The target is an endonuclease domain-containing protein from Alphaproteobacteria, or possibly one domain of it.

Target sequence: MRQTQSVAETVLWERLRRNQLNGWGFRRQAPLGGYVVDFLCHKPALIVEVDGAAHDDEEQKTFDAARTAKLEELGYLVIRVREHVVRDGVEHVLAWVARVGALVLETKFVPVLLRRMDSVPLP

Its site includes a helical stretch bearing Trp96, Arg99, Val100, Leu103 and Val104, and a nearby loop with Phe109. Strands contribute Asp51, Leu77, Arg80 and Arg82, and another helix supplies Thr68 and Glu72.

The binder is a nanobody, numbered sequentially along its chain rather than by an antibody scheme.

Starting sequence: DVQLVESGGGLVQAGGSLGLSCAASGTISRIFFMGWYRQAPGKQREMVATSNKGGGTYYADSAKGRFTISRDNAKNTVYLQMNSLKPEDTAVYYCNYLVRLPSGYIKEYWGQGTQVTVSS

Predicted structure:
């Protein structure tokens, strides 16, 4: 079960690493806001989380709204993707991440933390 | 599921004004972006204006100074006020929402489009 989640995360990481997706700098297992997130990108401000479905982790299937709200308060858009979708169709996952990231960039979306620290309104 | 309902299109003379609106129905946990795109015959769909959750707005160069995007968060509704319209503004206008559903997944929705025709 744990190896199954690791496999899906590995499949996705092999496609995100080294700026392969649109030149975007993803980091794996990154600390943010008191959490560790699967994949973090600062520009566009994205988090990608692989949603596992292990039998021993039935409670982990429940959407963690509080964690997501906290990460989004920091200005990151949290994309959840199902493990089997990553394993069976990683190209679809990459296309979706690219689409959402493009929307973030088009709107000049700036993480809330950077806006508060700079006290500069968006252009 | 979510449904977008657009209104406000029509025929207007060059130099005139139109207001568009787009309301989202259904259960939405959070709206990240509300925006307007347009597609003229034979051209690709292009962004016109967007409004993000933090209140930031962005306009395409062709829209700056003439178009104003606004939103009513209580009604999950986005508006586009179009002034000083030109024949090249003729297109089908689509509203676009990026939202988080109660399931926690993010989904993109498009309206069916409303025709704006600007006569010379």
């Amino acid at each position: 079960m744990r190896q199954t989640q690791s496999v899906a995360e590995t499949v996705l990481w092999e496609r995100l690493r080294r700026n392969q997706l649109n030149g975007w700098g993803f980091r794996r297992q990154a600390p943010l806001g008191g959490y560790v997130v699967d994949f973090l990108c600062h520009k566009p401000a994205l988090i990608v989380e692989v949603d596992g479905a292990a039998h021993d982790d039935e409670e982990q299937k429940t959407f963690d709204a509080a964690r997501t709200a906290k990460l989004e308060e920091l200005g990151y858009l949290v994309i959840r993707v199902r493990e089997h979708v990553v394993r069976d169709g990683v190209e679809h996952v990459l296309a979706w991440v690219a689409r959402v990231g493009a929307l973030v960039l088009e709107t000049k979306f700036v993480p809330v933390l950077l806006r508060r620290m700079d006290s500069v309104p968006l252009p | 599921d979510v449904q977008l309902v657009e209104s406000g299109g029509g025929l207007v003379q060059a130099g005139g004004s139109l207001g568009l609106s787009c309301a989202a129905s259904g259960t939405i946990s959070r709206i990240f972006f509300m925006g307007w795109y347009r597609q003229a015959p034979g051209k690709q769909r292009e962004m016109v204006a967007t409004s993000n959750k933090g209140g930031g707005t962005y306009y395409a160069d062709s829209a700056k100074g003439r178009f104003t995007i606004s939103r009513d968060n209580a009604k999950n509704t986005v508006y586009l006020q179009m002034n000083s319209l030109k024949p090249e503004d003729t297109a089908v206008y689509y509203c676009n929402y990026l939202v988080r559903l109660p399931s926690g997944y993010i989904k993109e929705y498009w309206g069916q489009g409303t025709q704006v025709t600007v006569s010379s």

All structures and binding effects here are computed, not measured in a laboratory. Every replacement is in the nanobody, and each mutant is made from, and compared with, the best design so far.

Does the F32N/I106Y mutant bind the target less well than the starting design?

Result: Yes, far less well by prediction. The binder's Phe32 in CDR1 lies against target Glu72 and Leu77, and its Ile106 in CDR3 against Leu77 and Trp96. The mutant cannot be placed reliably. Asparagine may offer too little nonpolar surface, or tyrosine too much bulk.

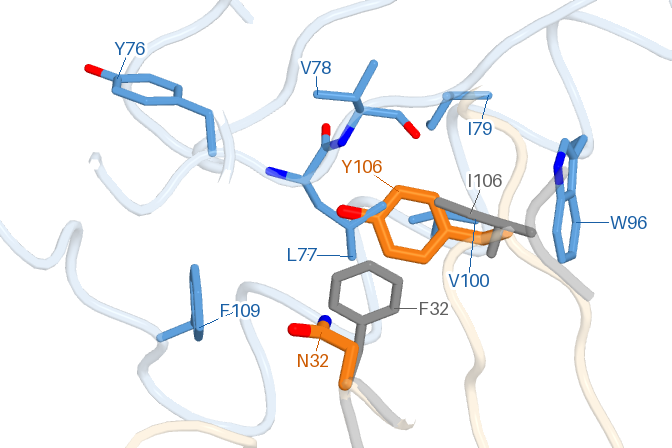
F32N/I106Y overlaid on the earlier pose near Leu77 and Trp96, with old side chains gray, new ones orange and target residues blue. Only one of the repeated predictions is pictured each time, with dashes for its possible hydrogen bonds; the description keeps to bonds found in a majority of the models.

What verdict would you give E108Q?

Result: Unfavourable; predicted binding falls sharply. Glu108 in CDR3 rests on target Trp96 and forms a salt bridge with Arg99. Glutamine has nearly the same shape but no charge, and no dependable pose emerges, which suggests that the charge matters.

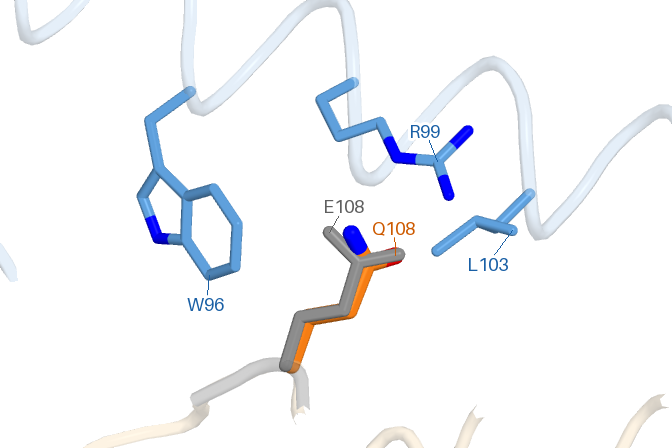
E108Q overlaid on the earlier pose near target Trp96 and Arg99.

Would F33E hurt how this binder sticks to the target?

Result: Yes, it is predicted to hurt badly. Phe33 in CDR1 covers target Leu103 and Val104. With glutamate the binding position is uncertain, probably because burying a charge against these hydrocarbon side chains is costly.

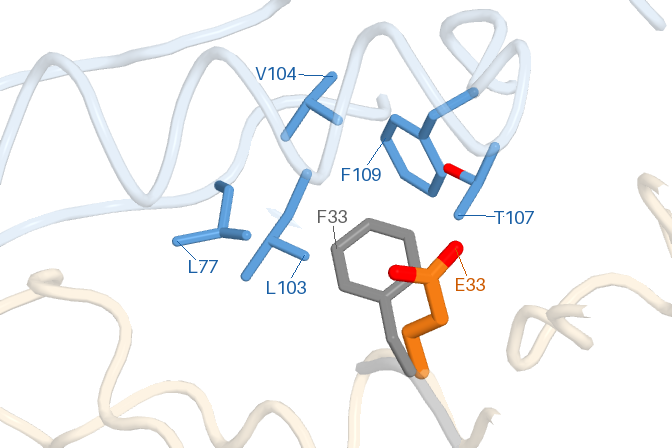
F33E overlaid on the earlier pose near target Leu103 and Val104.

Does F32S/E108V strengthen, weaken or preserve binding?

Result: It weakens it greatly, by this estimate, and leaves no trustworthy pose. Serine removes the ring that meets target Glu72 and Leu77, while valine cannot pair with Arg99. Losing that charge fits the E108Q result, though either replacement could contribute.

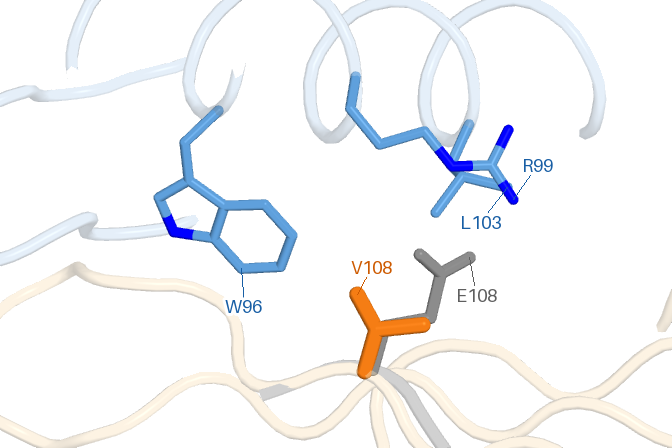
E108V overlaid on the earlier pose near target Trp96 and Arg99.

What is your call on F32Y/I106L: keep, cut or indifferent?

Result: Keep; predicted binding improves, and this becomes the best design so far. Tyr32 retains the ring's contacts with target Glu72 and Leu77 and adds a hydrogen bond to Glu72. Leu106 still meets Leu77 but trades Trp96 for Ile79. The new bond may help, but the two replacements' contributions cannot be separated.

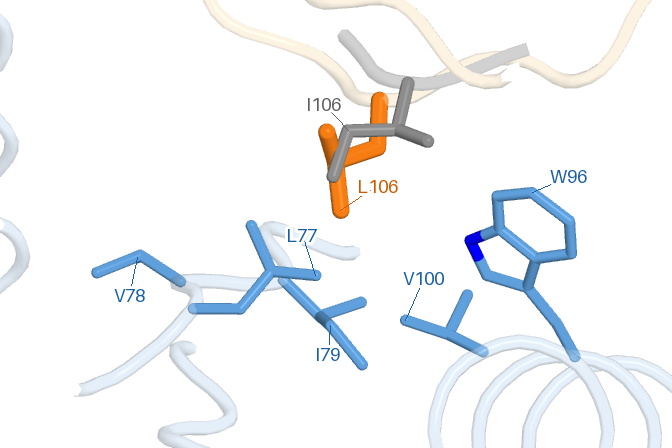
I106L beside target Leu77, Ile79 and Trp96.

Does the L98F mutant bind less well than the best design so far?

Result: No, it is predicted to bind better, and it is carried forward with Tyr32 and Leu106. In the preceding design, Leu98 in CDR3 reaches only target Trp96. Phenylalanine also reaches Arg99, Val100 and Leu103, so its broader ring probably covers this helix face more fully. Elsewhere, binder Phe33 gains contact with Leu77 as Leu106 loses it, and binder Asn52 gains a hydrogen bond to the backbone of Thr107.

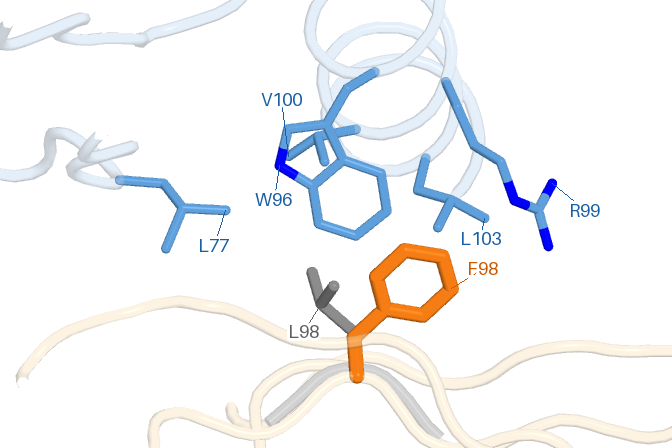
L98F among target Trp96, Arg99, Val100 and Leu103.

How would you judge F33R/Y105K?

Result: Unfavourable; modelled binding drops steeply. Phe33 now touches target Leu77, Leu103, Val104 and Phe109. Tyr105 in CDR3 hydrogen-bonds to Asp51 and lies along Arg80, Val81 and Arg82. The mutant has no reliable placement, plausibly because one positive charge faces a greasy patch and the other faces two arginines.

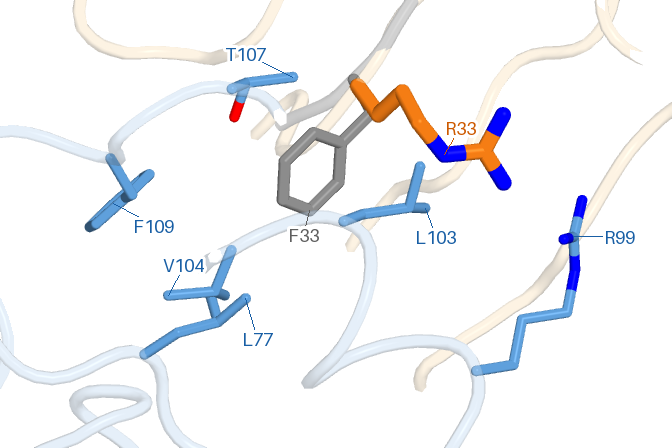
F33R overlaid on the earlier pose near target Leu77, Leu103, Val104 and Phe109.

Would Y105H/L106M hurt binding?

Result: Yes, severely, according to the prediction, and the pose is unresolved. Histidine offers a smaller, more polar ring to target Arg80 and Arg82. Methionine is more flexible than Leu106, which now sits against Trp96 and Val100. Either could loosen the fit.

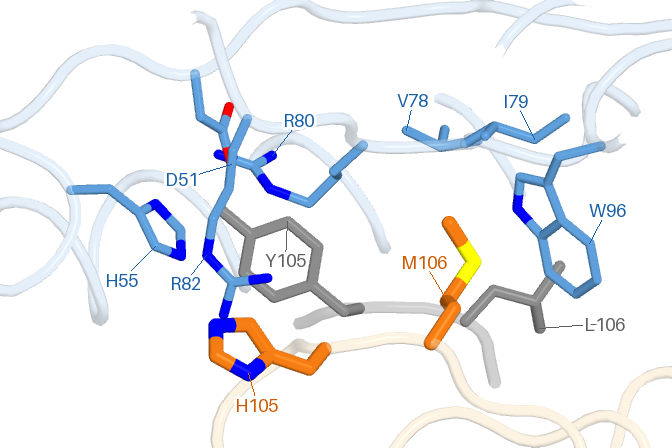
Y105H/L106M overlaid on the earlier pose near target Asp51, Arg80, Arg82 and Trp96.

What is your best estimate of how R30Y affects binding?

Result: It preserves it, by this estimate, and is not adopted. Arg30 in CDR1 initially forms a salt bridge with target Glu72 but by now only grazes it. Tyrosine makes a hydrogen bond there, perhaps adding little because binder Tyr32 and Arg100 already engage that carboxylate.

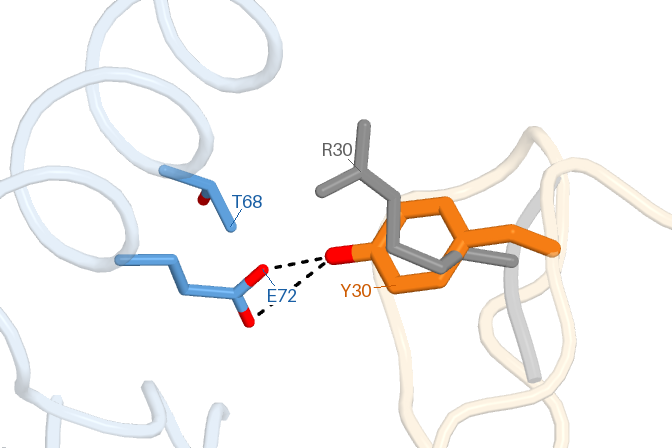
R30Y beside target Thr68 and Glu72.

Keep, cut or indifferent on Y105F?

Result: Indifferent; predicted binding is flat, so tyrosine stays. Phenylalanine loses the hydrogen bond to target Asp51 but still touches that residue, keeps Arg80, Val81 and Arg82, and adds Glu59. The ring appears to matter more than the hydroxyl.

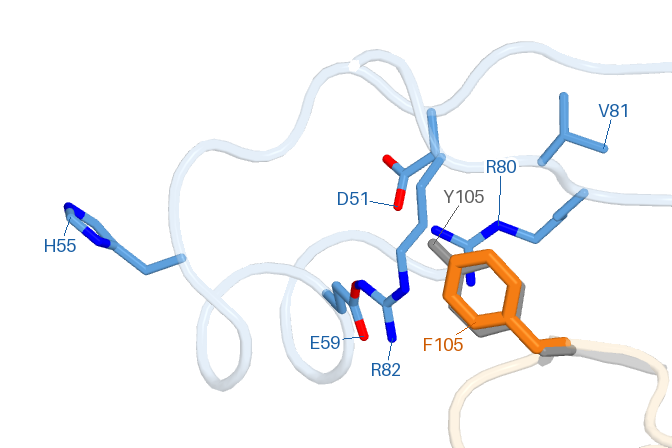
Y105F beside target Asp51, Glu59, Arg80 and Arg82.

Does the N96D mutant bind less well than the best design so far?

Result: No, it is expected to bind about as well, and is not adopted. The binder's Asn96, at the base of CDR3, only brushes target Arg99. Aspartate forms a salt bridge with it, possibly of little extra value because binder Glu108 already supplies one.

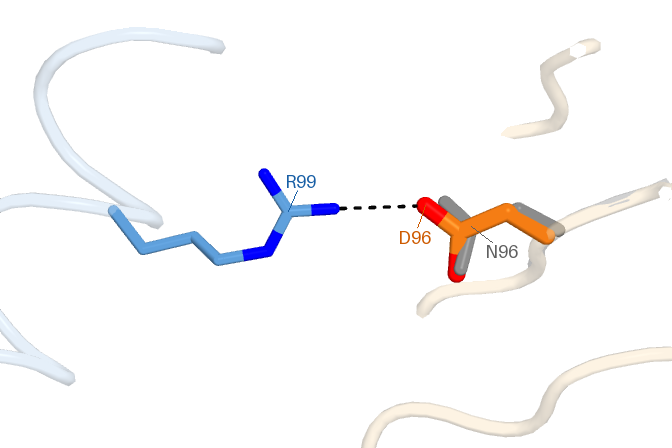
N96D beside target Arg99.

What verdict would you give Y58K?

Result: Neutral; computed binding is about level, and Tyr58 remains. This CDR2 residue leans on target Glu106. Lysine does the same without forming a salt bridge, so the opposite charges bring no evident gain.

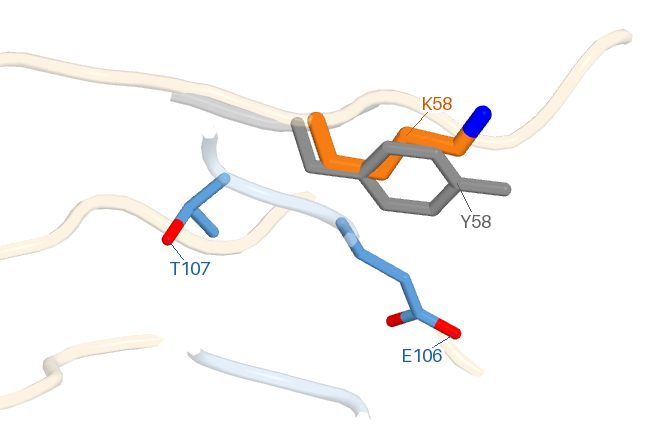
Y58K beside target Glu106 and Thr107.

Would R100V/Y105E hurt how the binder sticks?

Result: Yes, the predicted loss is large. Arg100 in CDR3 forms a salt bridge with target Glu72 and a hydrogen bond to the backbone of Val78, which valine's side chain cannot reproduce. Glutamate at 105 might suit Arg80 and Arg82, but it removes the ring and brings a like charge toward Asp51. No clear pose remains, and neither replacement can be singled out.

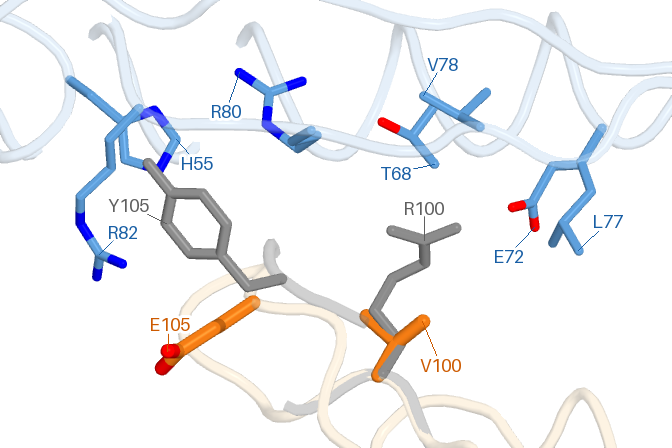
R100V/Y105E overlaid on the earlier pose near target Glu72, Val78, Arg80 and Arg82.

Does N96T strengthen, weaken or preserve binding?

Result: It weakens it markedly, by this estimate. Threonine gives up asparagine's faint contact with target Arg99 and makes no lasting one of its own. Binder Phe33 loses Leu77, Val104 and Phe109 while gaining Thr107, and binder Phe98 and Leu106 pick up Leu77. The lost Arg99 contact hardly explains this. Since aspartate is tolerated, threonine's branching next to the backbone may disturb how CDR3 sits.

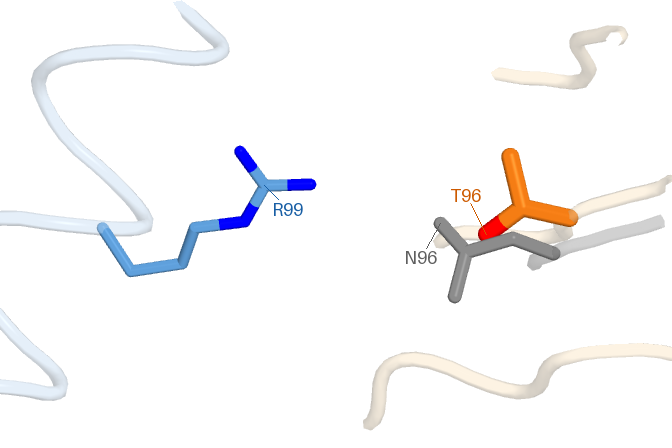
N96T beside target Arg99.

What is your call on S103N?

Result: Indifferent; predicted binding hardly moves, so serine stays. Ser103 in CDR3 has no persistent target contact in this design, and asparagine only skims Arg82. The position appears peripheral.

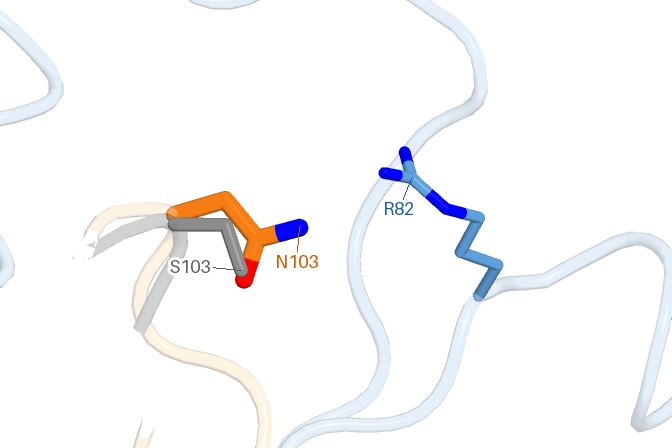
S103N beside target Arg82.

Does the F33W/N52R mutant bind less well than the best design so far?

Result: Yes, much less well in the prediction, with no dependable pose. Asn52 in CDR2 hydrogen-bonds to target Thr107, including its backbone, and touches Phe109. Arginine may be too long for that close fit, and tryptophan may crowd the patch that Phe33 occupies.

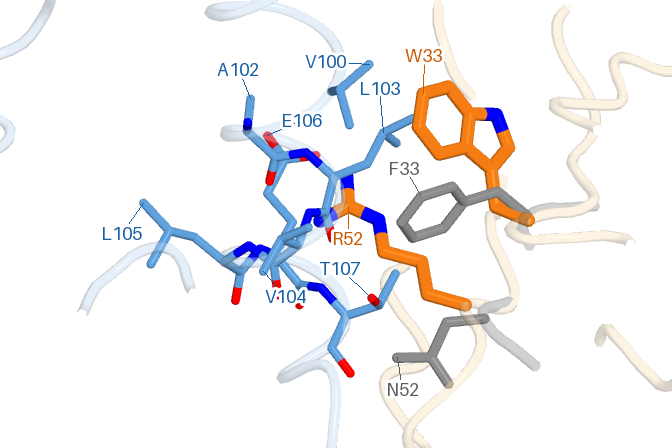
F33W/N52R overlaid on the earlier pose near target Leu103, Val104 and Thr107.

How would you judge Y105I/L106I?

Result: Unfavourable; predicted binding falls a long way, and the placement is uncertain. Position 105 loses its ring along target Arg80 and Arg82, while 106 changes shape beside Trp96 and Val100. The starting design accommodates Ile106, so the ring is the likelier cause, though this is not isolated.

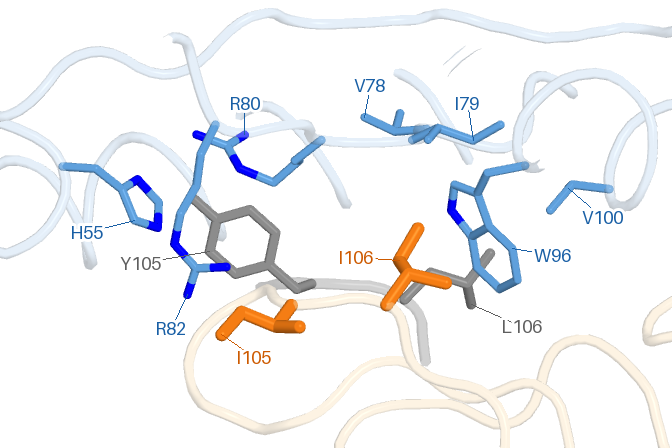
Y105I/L106I overlaid on the earlier pose near target Arg80, Arg82 and Trp96.

Would F33R/N96E hurt binding?

Result: Yes, it is predicted to hurt greatly. Glutamate could in principle pair with target Arg99, as aspartate does, but arginine puts a charge where Phe33 meets Leu103 and its nonpolar neighbours. Without a reliable pose, glutamate's own effect is unknown.

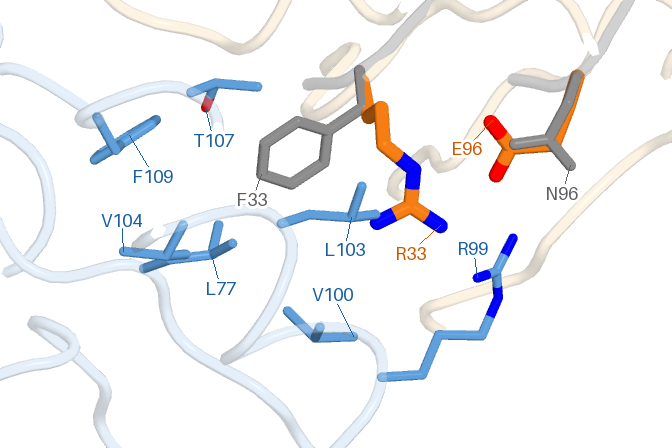
F33R/N96E overlaid on the earlier pose near target Arg99, Leu103 and Phe109.

The best design overall carries F32Y/L98F/I106L. It has a confidently modelled interface and is predicted to bind far better than the starting design.

Final sequence: DVQLVESGGGLVQAGGSLGLSCAASGTISRIYFMGWYRQAPGKQREMVATSNKGGGTYYADSAKGRFTISRDNAKNTVYLQMNSLKPEDTAVYYCNYFVRLPSGYLKEYWGQGTQVTVSS

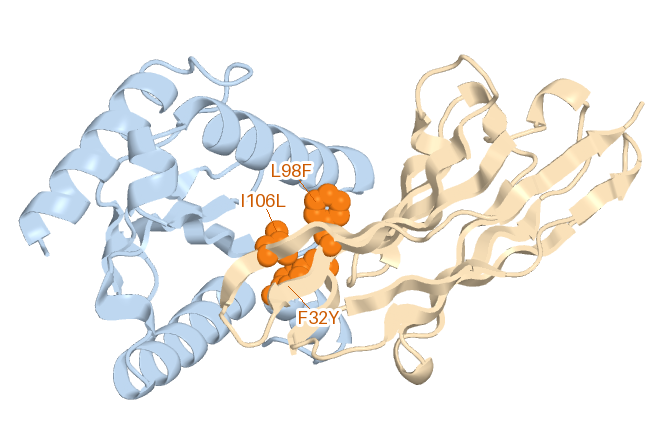
The final complex, with the target pale blue, the binder pale orange and the changed side chains as orange spheres.

What does this target want from a binder?

The predictions favour nonpolar cover for its hydrophobic face: binder Phe33 against Leu77, Leu103, Val104 and Phe109, with Phe98 and Leu106 against Trp96 and Val100. They also favour a tyrosine or phenylalanine ring at binder position 105, along target Arg80 and Arg82.

Around these, the favoured design supplies matched polar partners: binder Glu108 for target Arg99, Tyr32 and Arg100 for Glu72, and Asn52 for Thr107. Extra bonds to Glu72 or Arg99 from binder positions 30 and 96 bring no predicted gain, and the replacements tried at 58 and 103 make little difference.

The predictions argue against a charge at binder position 33, loss of the charge at 108, and threonine at 96. Small polar residues at 32, bulkier ones at 33 or 52, and replacements at 105 other than phenylalanine also look risky, although that evidence comes only from paired replacements.